# Designing a minibinder against centromere protein H

The target was centromere protein H isoform X1 from Psittacidae.

Target sequence: MLCRMQVMAALRDKMKQNDNDSQLMLETLQDIVRLSEAVAVCQQVIREKEQKVADIQKERLLLKKVGRQKLMEIHDMMNKLKEKQTTGEVKVLEEMRIAYQKERKITSVIQNVLQCIILGSRVNWAEDPSLKAVVLQLEKKI

Starting binder: DDDDDDIDAAKDEVRDLMSEVEDSSEGVRELIDAIREAIENHGDDPEAREYFLRLLEQTEKLFARQALFLRAGRKILAQ

All structures and binding effects described here were predicted by computation rather than measured in a laboratory.

## E13→I

The first mutant, E13→I in the binder's first helix, left predicted affinity essentially unchanged. The glutamate had rested against target I117, and isoleucine did the same. A hydrophobic partner might seem a better match for I117, but the glutamate's aliphatic stem apparently sufficed. The starting design stayed in place.

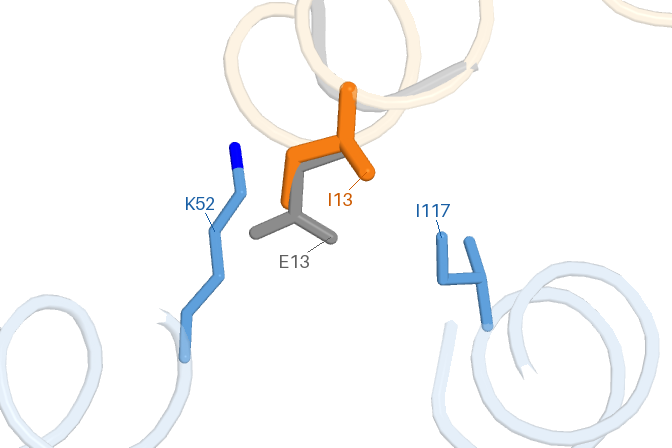
E13→I with target K52 and I117, the old binder laid onto the new pose, showing the old side chain in gray, the new in orange and target residues in blue. The close-ups each come from a single predicted structure, whose polar contacts are dashed; a bond that most other predictions lack is treated as absent in the text.

## V28→M and L62→M

Together, V28→M and L62→M were predicted to be severely damaging. Binder V28 had leaned on target E103, while L62, on the second helix, sat among target Y100, E103, R104 and T107. The mutant could not be placed reliably on the target. Longer, flexible methionines may have fitted this shared patch poorly, though either mutation could have been responsible.

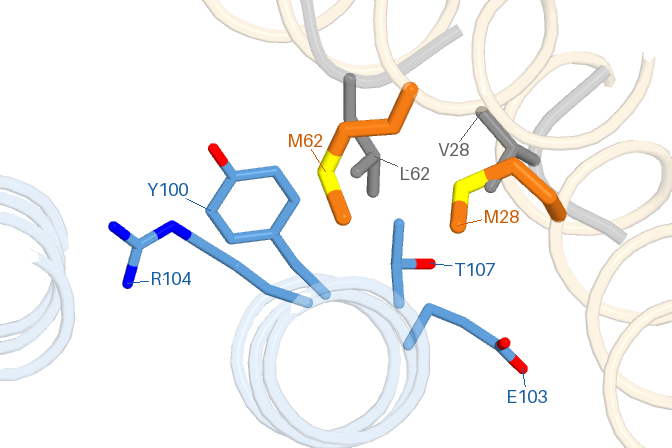
V28→M and L62→M with target Y100, E103, R104 and T107.

## L68→Q

Predicted affinity was lower with L68→Q. The leucine, late in the second helix, had lain against target Q137 and L138; with glutamine, the binding arrangement became uncertain. A polar amide was probably a poor substitute for that nonpolar contact, and leucine was retained.

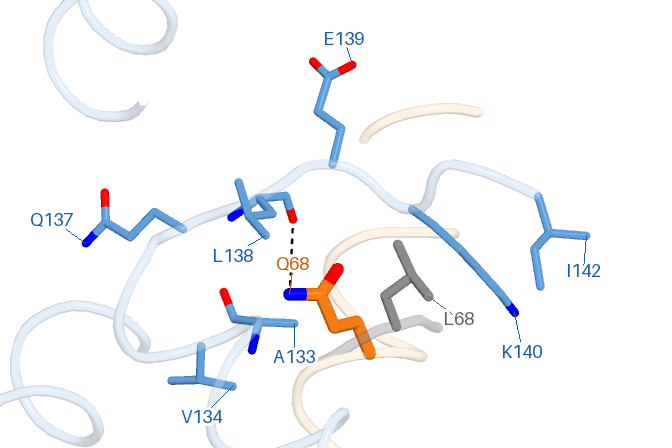
L68→Q with target A133, V134, Q137, L138, E139, K140 and I142.

## D6→N

Removing a charge near the binder's N-terminus with D6→N was predicted to be tolerated, without benefit. Neither side chain held a consistent contact with the target. Farther off, binder E47 lost its salt bridge to target K84, and binder Y51 lost touch with target M77 and M78, at no evident cost. The mutation was not kept.

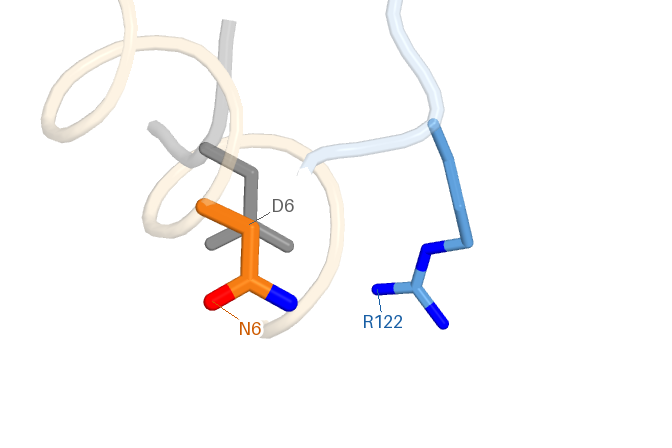
D6→N with target R122.

## V14→A

V14→A, in the first helix, was expected to help. The valine had only grazed target L114, and the alanine just brushed target I117. The larger changes were elsewhere: binder L17 gained target I117, and binder F69 gained target T107 and V134. Some contacts went, including the salt bridge from binder R54 to target E73. A smaller, helix-favoring residue may have let the neighboring hydrophobic side chains settle more closely. This became the best design so far.

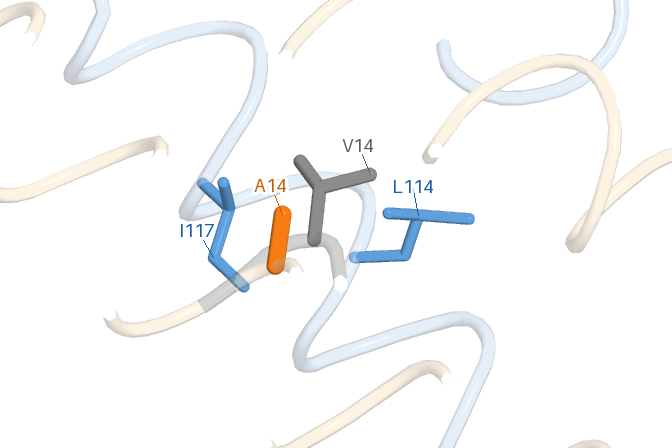
V14→A with target L114 and I117.

## A38→I and E50→W

Adding A38→I and E50→W lowered predicted affinity sharply. Binder A38, late in the first helix, had touched target M96, whereas E50, early in the second, had no persistent partner in this design. The mutant yielded no dependable model of the complex. Crowding by the branched isoleucine or the large indole was plausible, but the pair could not distinguish them, and both were dropped.

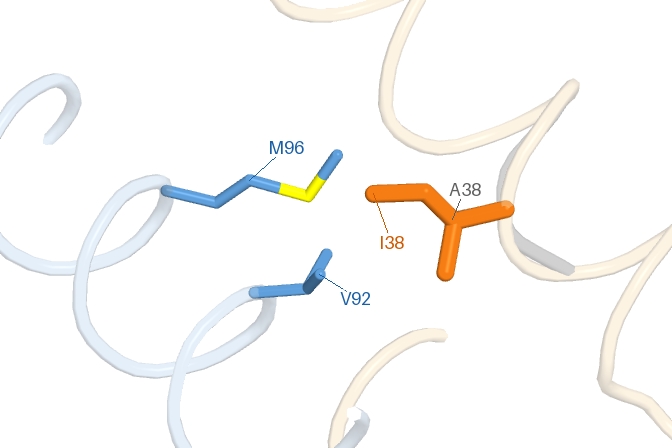
A38→I with target V92 and M96, the mutant laid onto the earlier design's pose.

## E47→K and A72→V

The combination of E47→K and A72→V was expected to hurt badly. Binder E47 had no stable contact in the best design so far, and A72 made only glancing contact with target L114, S130, L131 and V134. The mutant's position on the target was unresolved. Lysine might have been repelled by target K84, the glutamate's partner in the starting design, or valine might have been too wide for the alanine's space. Neither was adopted.

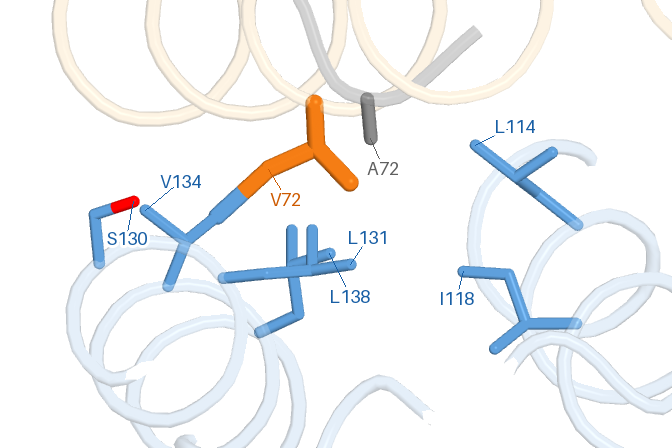
A72→V with target L114, I118, S130, L131, V134 and L138.

## A38→Q and Q58→Y

Predicted affinity was much higher with A38→Q and Q58→Y. Binder Q38 kept the alanine's contact with target M96 and extended to V92. In the middle of the second helix, Q58 had touched only target Y100; the tyrosine also lay against target K70 and I74 and hydrogen-bonded to E73. Binder Y51 gained target I74 and M78 and a hydrogen bond to the L93 backbone, while binder L55 lost target R97.

Tyrosine seemed well suited to this mixed surface, offering a ring to the nonpolar groups and a hydroxyl to the carboxylate. The credit could not be divided between the mutations, however, and both went into the best design so far.

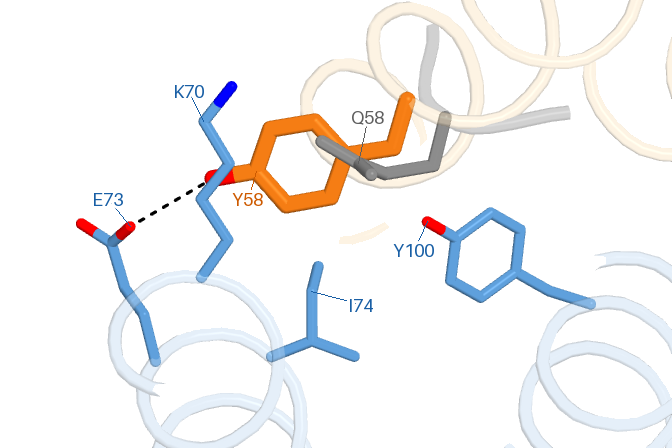
Q58→Y with target K70, E73, I74 and Y100.

## A34→F and Y51→L

A34→F with Y51→L was predicted to be highly damaging. Binder A34 had been at the fringe of target M96. Y51 had spanned target I74, M77, M78, L81 and L93, besides bonding to the L93 backbone. No convincing complex emerged for the mutant. Leucine lacked the tyrosine's reach and hydroxyl, and phenylalanine may have crowded M96, but either explanation remained conjecture. The pair was discarded.

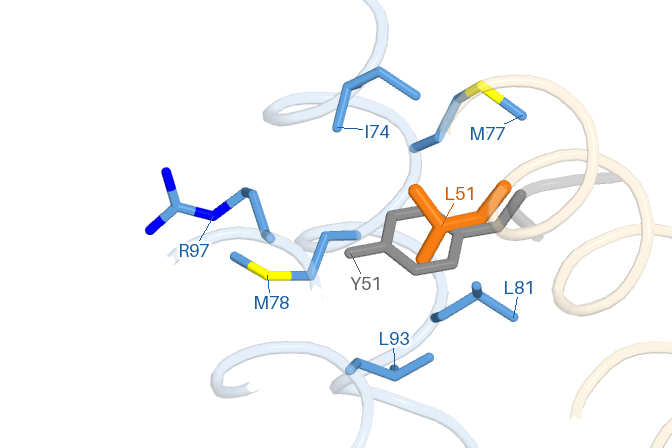
Y51→L with target I74, M77, M78, L81, L93 and R97, the mutant laid onto the earlier design's pose.

## T59→S

T59→S, in the second helix, made no appreciable difference to predicted affinity. Both threonine and serine only skimmed target Y100, so the lost methyl group was probably doing little there. Binder R65 picked up a salt bridge to target E139, and binder K75 met target L131, without a net advantage. Threonine stayed.

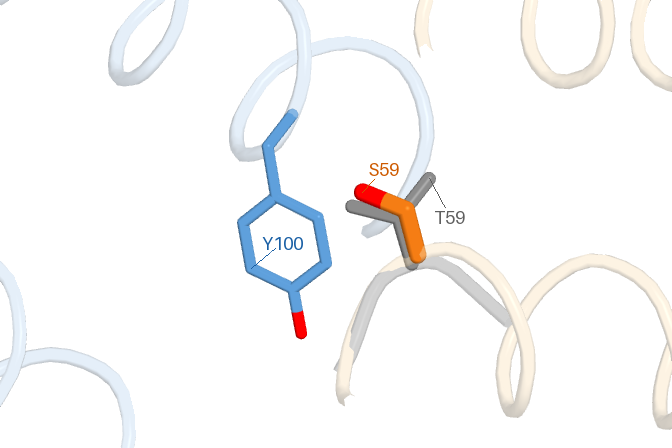
T59→S with target Y100.

## L68→F

L68→F was predicted to be tolerated. By now the binder's leucine lay against target S130, A133 and V134; phenylalanine preserved these contacts and added E139. Binder F69 also reached target E139, and binder K75 hydrogen-bonded to target S130. Taken with the glutamine mutant, this suggested that hydrophobic character mattered more here than exact size. The ring offered no improvement and was not kept.

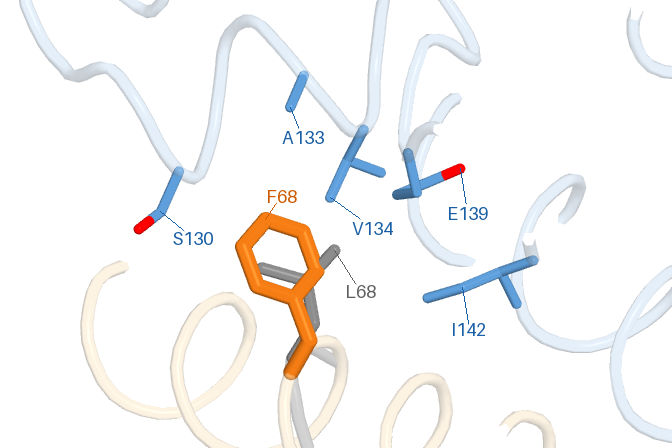
L68→F with target S130, A133, V134, E139 and I142.

## A34→D and Y51→K

With A34→D and Y51→K, predicted affinity stayed about level. Binder D34, like the alanine, hardly reached target M96. K51 retained only target L93 from the tyrosine's broad patch and lost the backbone hydrogen bond. Binder H42 gained a hydrogen bond to target E89, while the salt bridge from binder E47 to target K84 disappeared and binder D45 came close to the like charge of target E89.

The contacts did not explain why so much loss cost so little. Tyrosine was evidently dispensable in this combination, which shifted suspicion toward F34 in the earlier pair without proving the case. Neither mutation was carried forward.

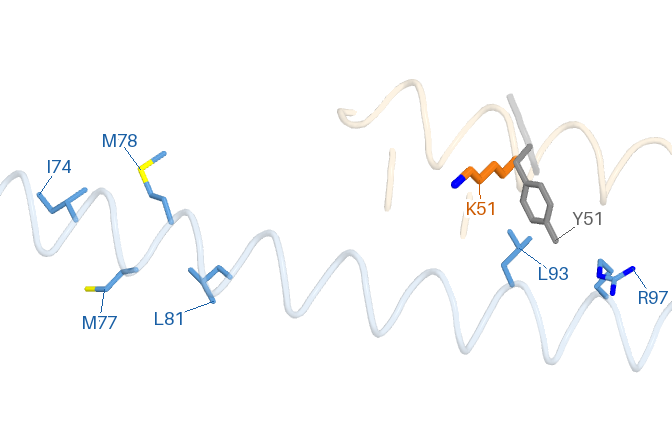
Y51→K with target I74, M77, M78, L81, L93 and R97.

## E50→F

On its own, E50→F was expected to hurt a great deal. The binder's glutamate had been lying against target M77, and with phenylalanine there was no trustworthy placement of the binder. An aromatic ring beside methionine is often favorable, so that contact did not account for the result. Together with the earlier tryptophan mutant, it hinted that this position needed a flexible, polar side chain. E50 remained.

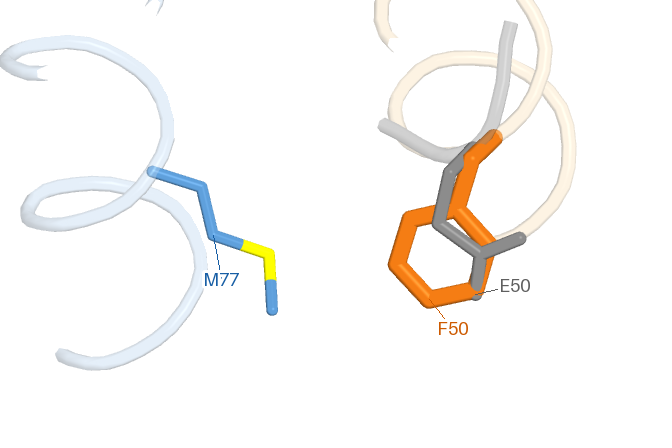
E50→F with target M77.

## Q38→V

Predicted affinity fell steeply with Q38→V. The binder's glutamine had reached target V92 and M96, whereas the valine mutant had no well-defined binding mode. Alanine and glutamine had both been accommodated here, while valine and, in a pair, isoleucine had fared badly. Branching at the β-carbon was a plausible common cause, since it adds bulk near the backbone and is less favorable in a helix. Glutamine was retained.

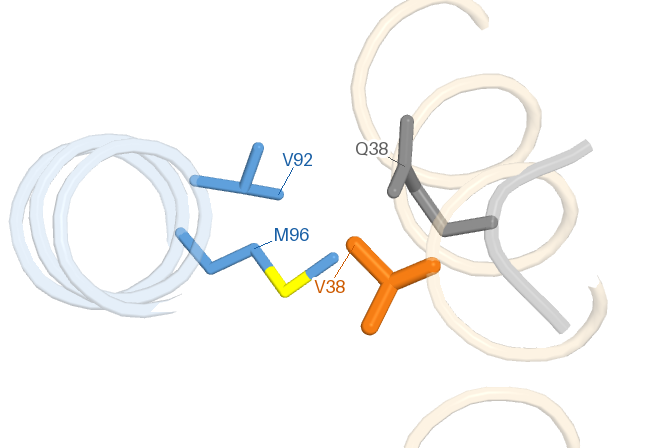
Q38→V with target V92 and M96.

## D6→Y and R65→Q

D6→Y and R65→Q together were predicted to be neutral. Binder D6, which in this design formed a salt bridge with target R122, gave way to a tyrosine that hydrogen-bonded to R122 and lay against it and S121. Binder R65 had touched target T107 and K140 and hydrogen-bonded to Q111; glutamine kept T107 and bonded to E139 instead. Each site seemed to trade one polar interaction for another, although opposing effects could have cancelled. The best design so far was unchanged.

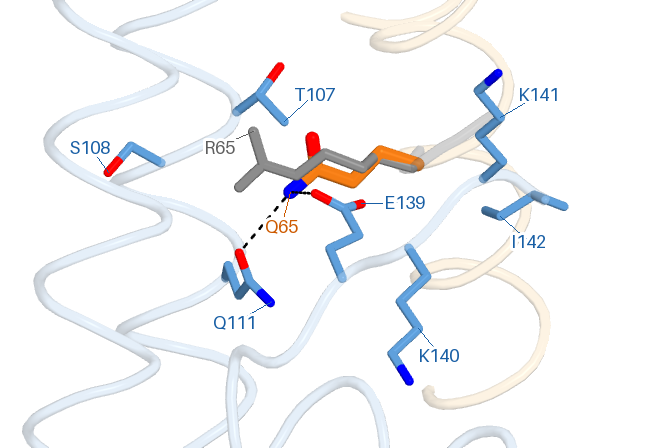
R65→Q with target T107, S108, Q111, E139, K140, K141 and I142.

## A34→I

A34→I was predicted to be advantageous. Where the alanine had scarcely reached target M96, isoleucine made a definite contact. Binder I35 joined it on M96, binder A48 met target L81, and binder K75 met target L131. In exchange, binder Q38 lost target V92, and the hydrogen bonds from binder D45 to target Q85 and from binder Y51 to the target L93 backbone disappeared.

A medium-sized aliphatic group probably filled space beside the methionine that alanine and aspartate had left open, without the bulk of phenylalanine. This mutant became the best design so far.

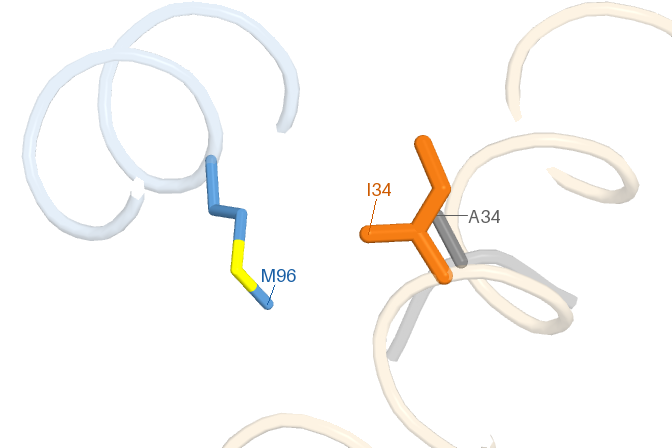
A34→I with target M96.

## R54→G and L62→V

Combining R54→G with L62→V gave far lower predicted affinity. Binder R54 had stretched along target I74 and M77, and L62 had occupied the patch formed by target Y100, E103, R104 and T107. The modelled complex lost its definition. Glycine removed a side chain and probably weakened the second helix, while valine shortened the reach into that patch. Either could have been enough, and neither was kept.

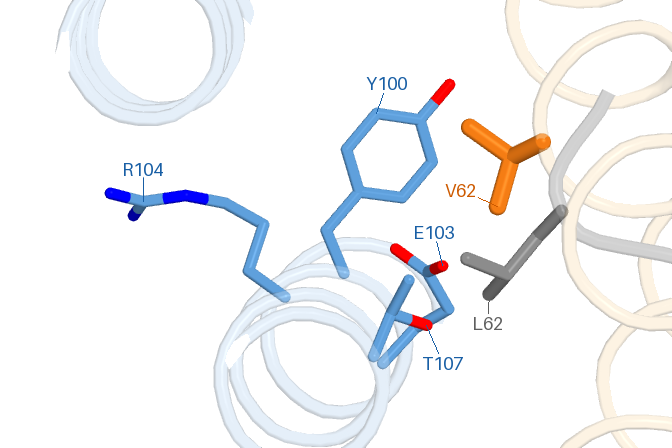
L62→V with target Y100, E103, R104 and T107.

## The final design

The best design overall carried V14→A, A34→I, A38→Q and Q58→Y. Its predicted affinity was much higher than that of the starting binder, and its interface was modelled with confidence.

Final binder: DDDDDDIDAAKDEARDLMSEVEDSSEGVRELIDIIREQIENHGDDPEAREYFLRLLEYTEKLFARQALFLRAGRKILAQ

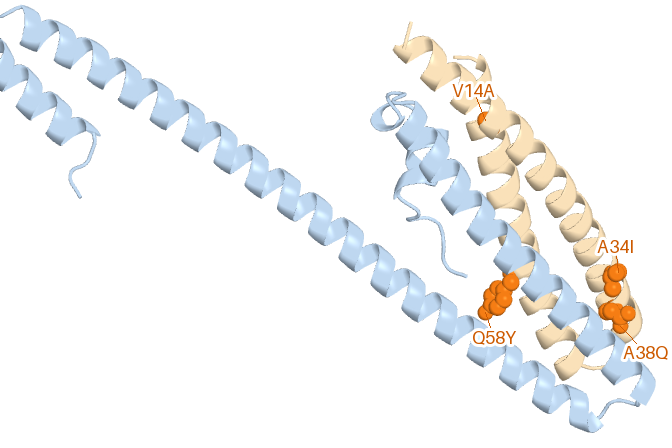
The whole final complex, with the target in pale blue, the binder in pale orange and side chains that differ from the start as orange spheres.

## What this target wants from a binder

The predictions favored two helices presenting a long, largely hydrophobic face. Target M96 gathered binder L31, I34, I35, Q38, F52 and L55, with a medium aliphatic residue preferred at 34 and a side chain unbranched at the β-carbon at 38. Binder Y58, favored together with Q38, covered target K70, I74 and Y100. Y51 spread across the patch around target M77 and L93, although lysine was tolerated there alongside D34.

Farther along, binder L62 sat between target Y100 and T107; both replacements fared badly, though each came with a second mutation. Binder L17 and F69 covered target I110 and L114, apparently helped by a small residue at binder position 14. Position 68 favored leucine or phenylalanine near target V134. Hydrogen bonds from binder S24 to target E103 and from binder Q66 to target T107 appeared in both the starting and final models, but were never tested by mutation.

The predictions argued against valine at binder position 38, an aromatic ring at 50 and glutamine at 68. Paired mutations also suggested caution with methionine at 28, phenylalanine at 34, lysine at 47, leucine at 51, glycine at 54 and valine at 72. The changes tried at 6, 13, 59 and 65 offered no predicted gain.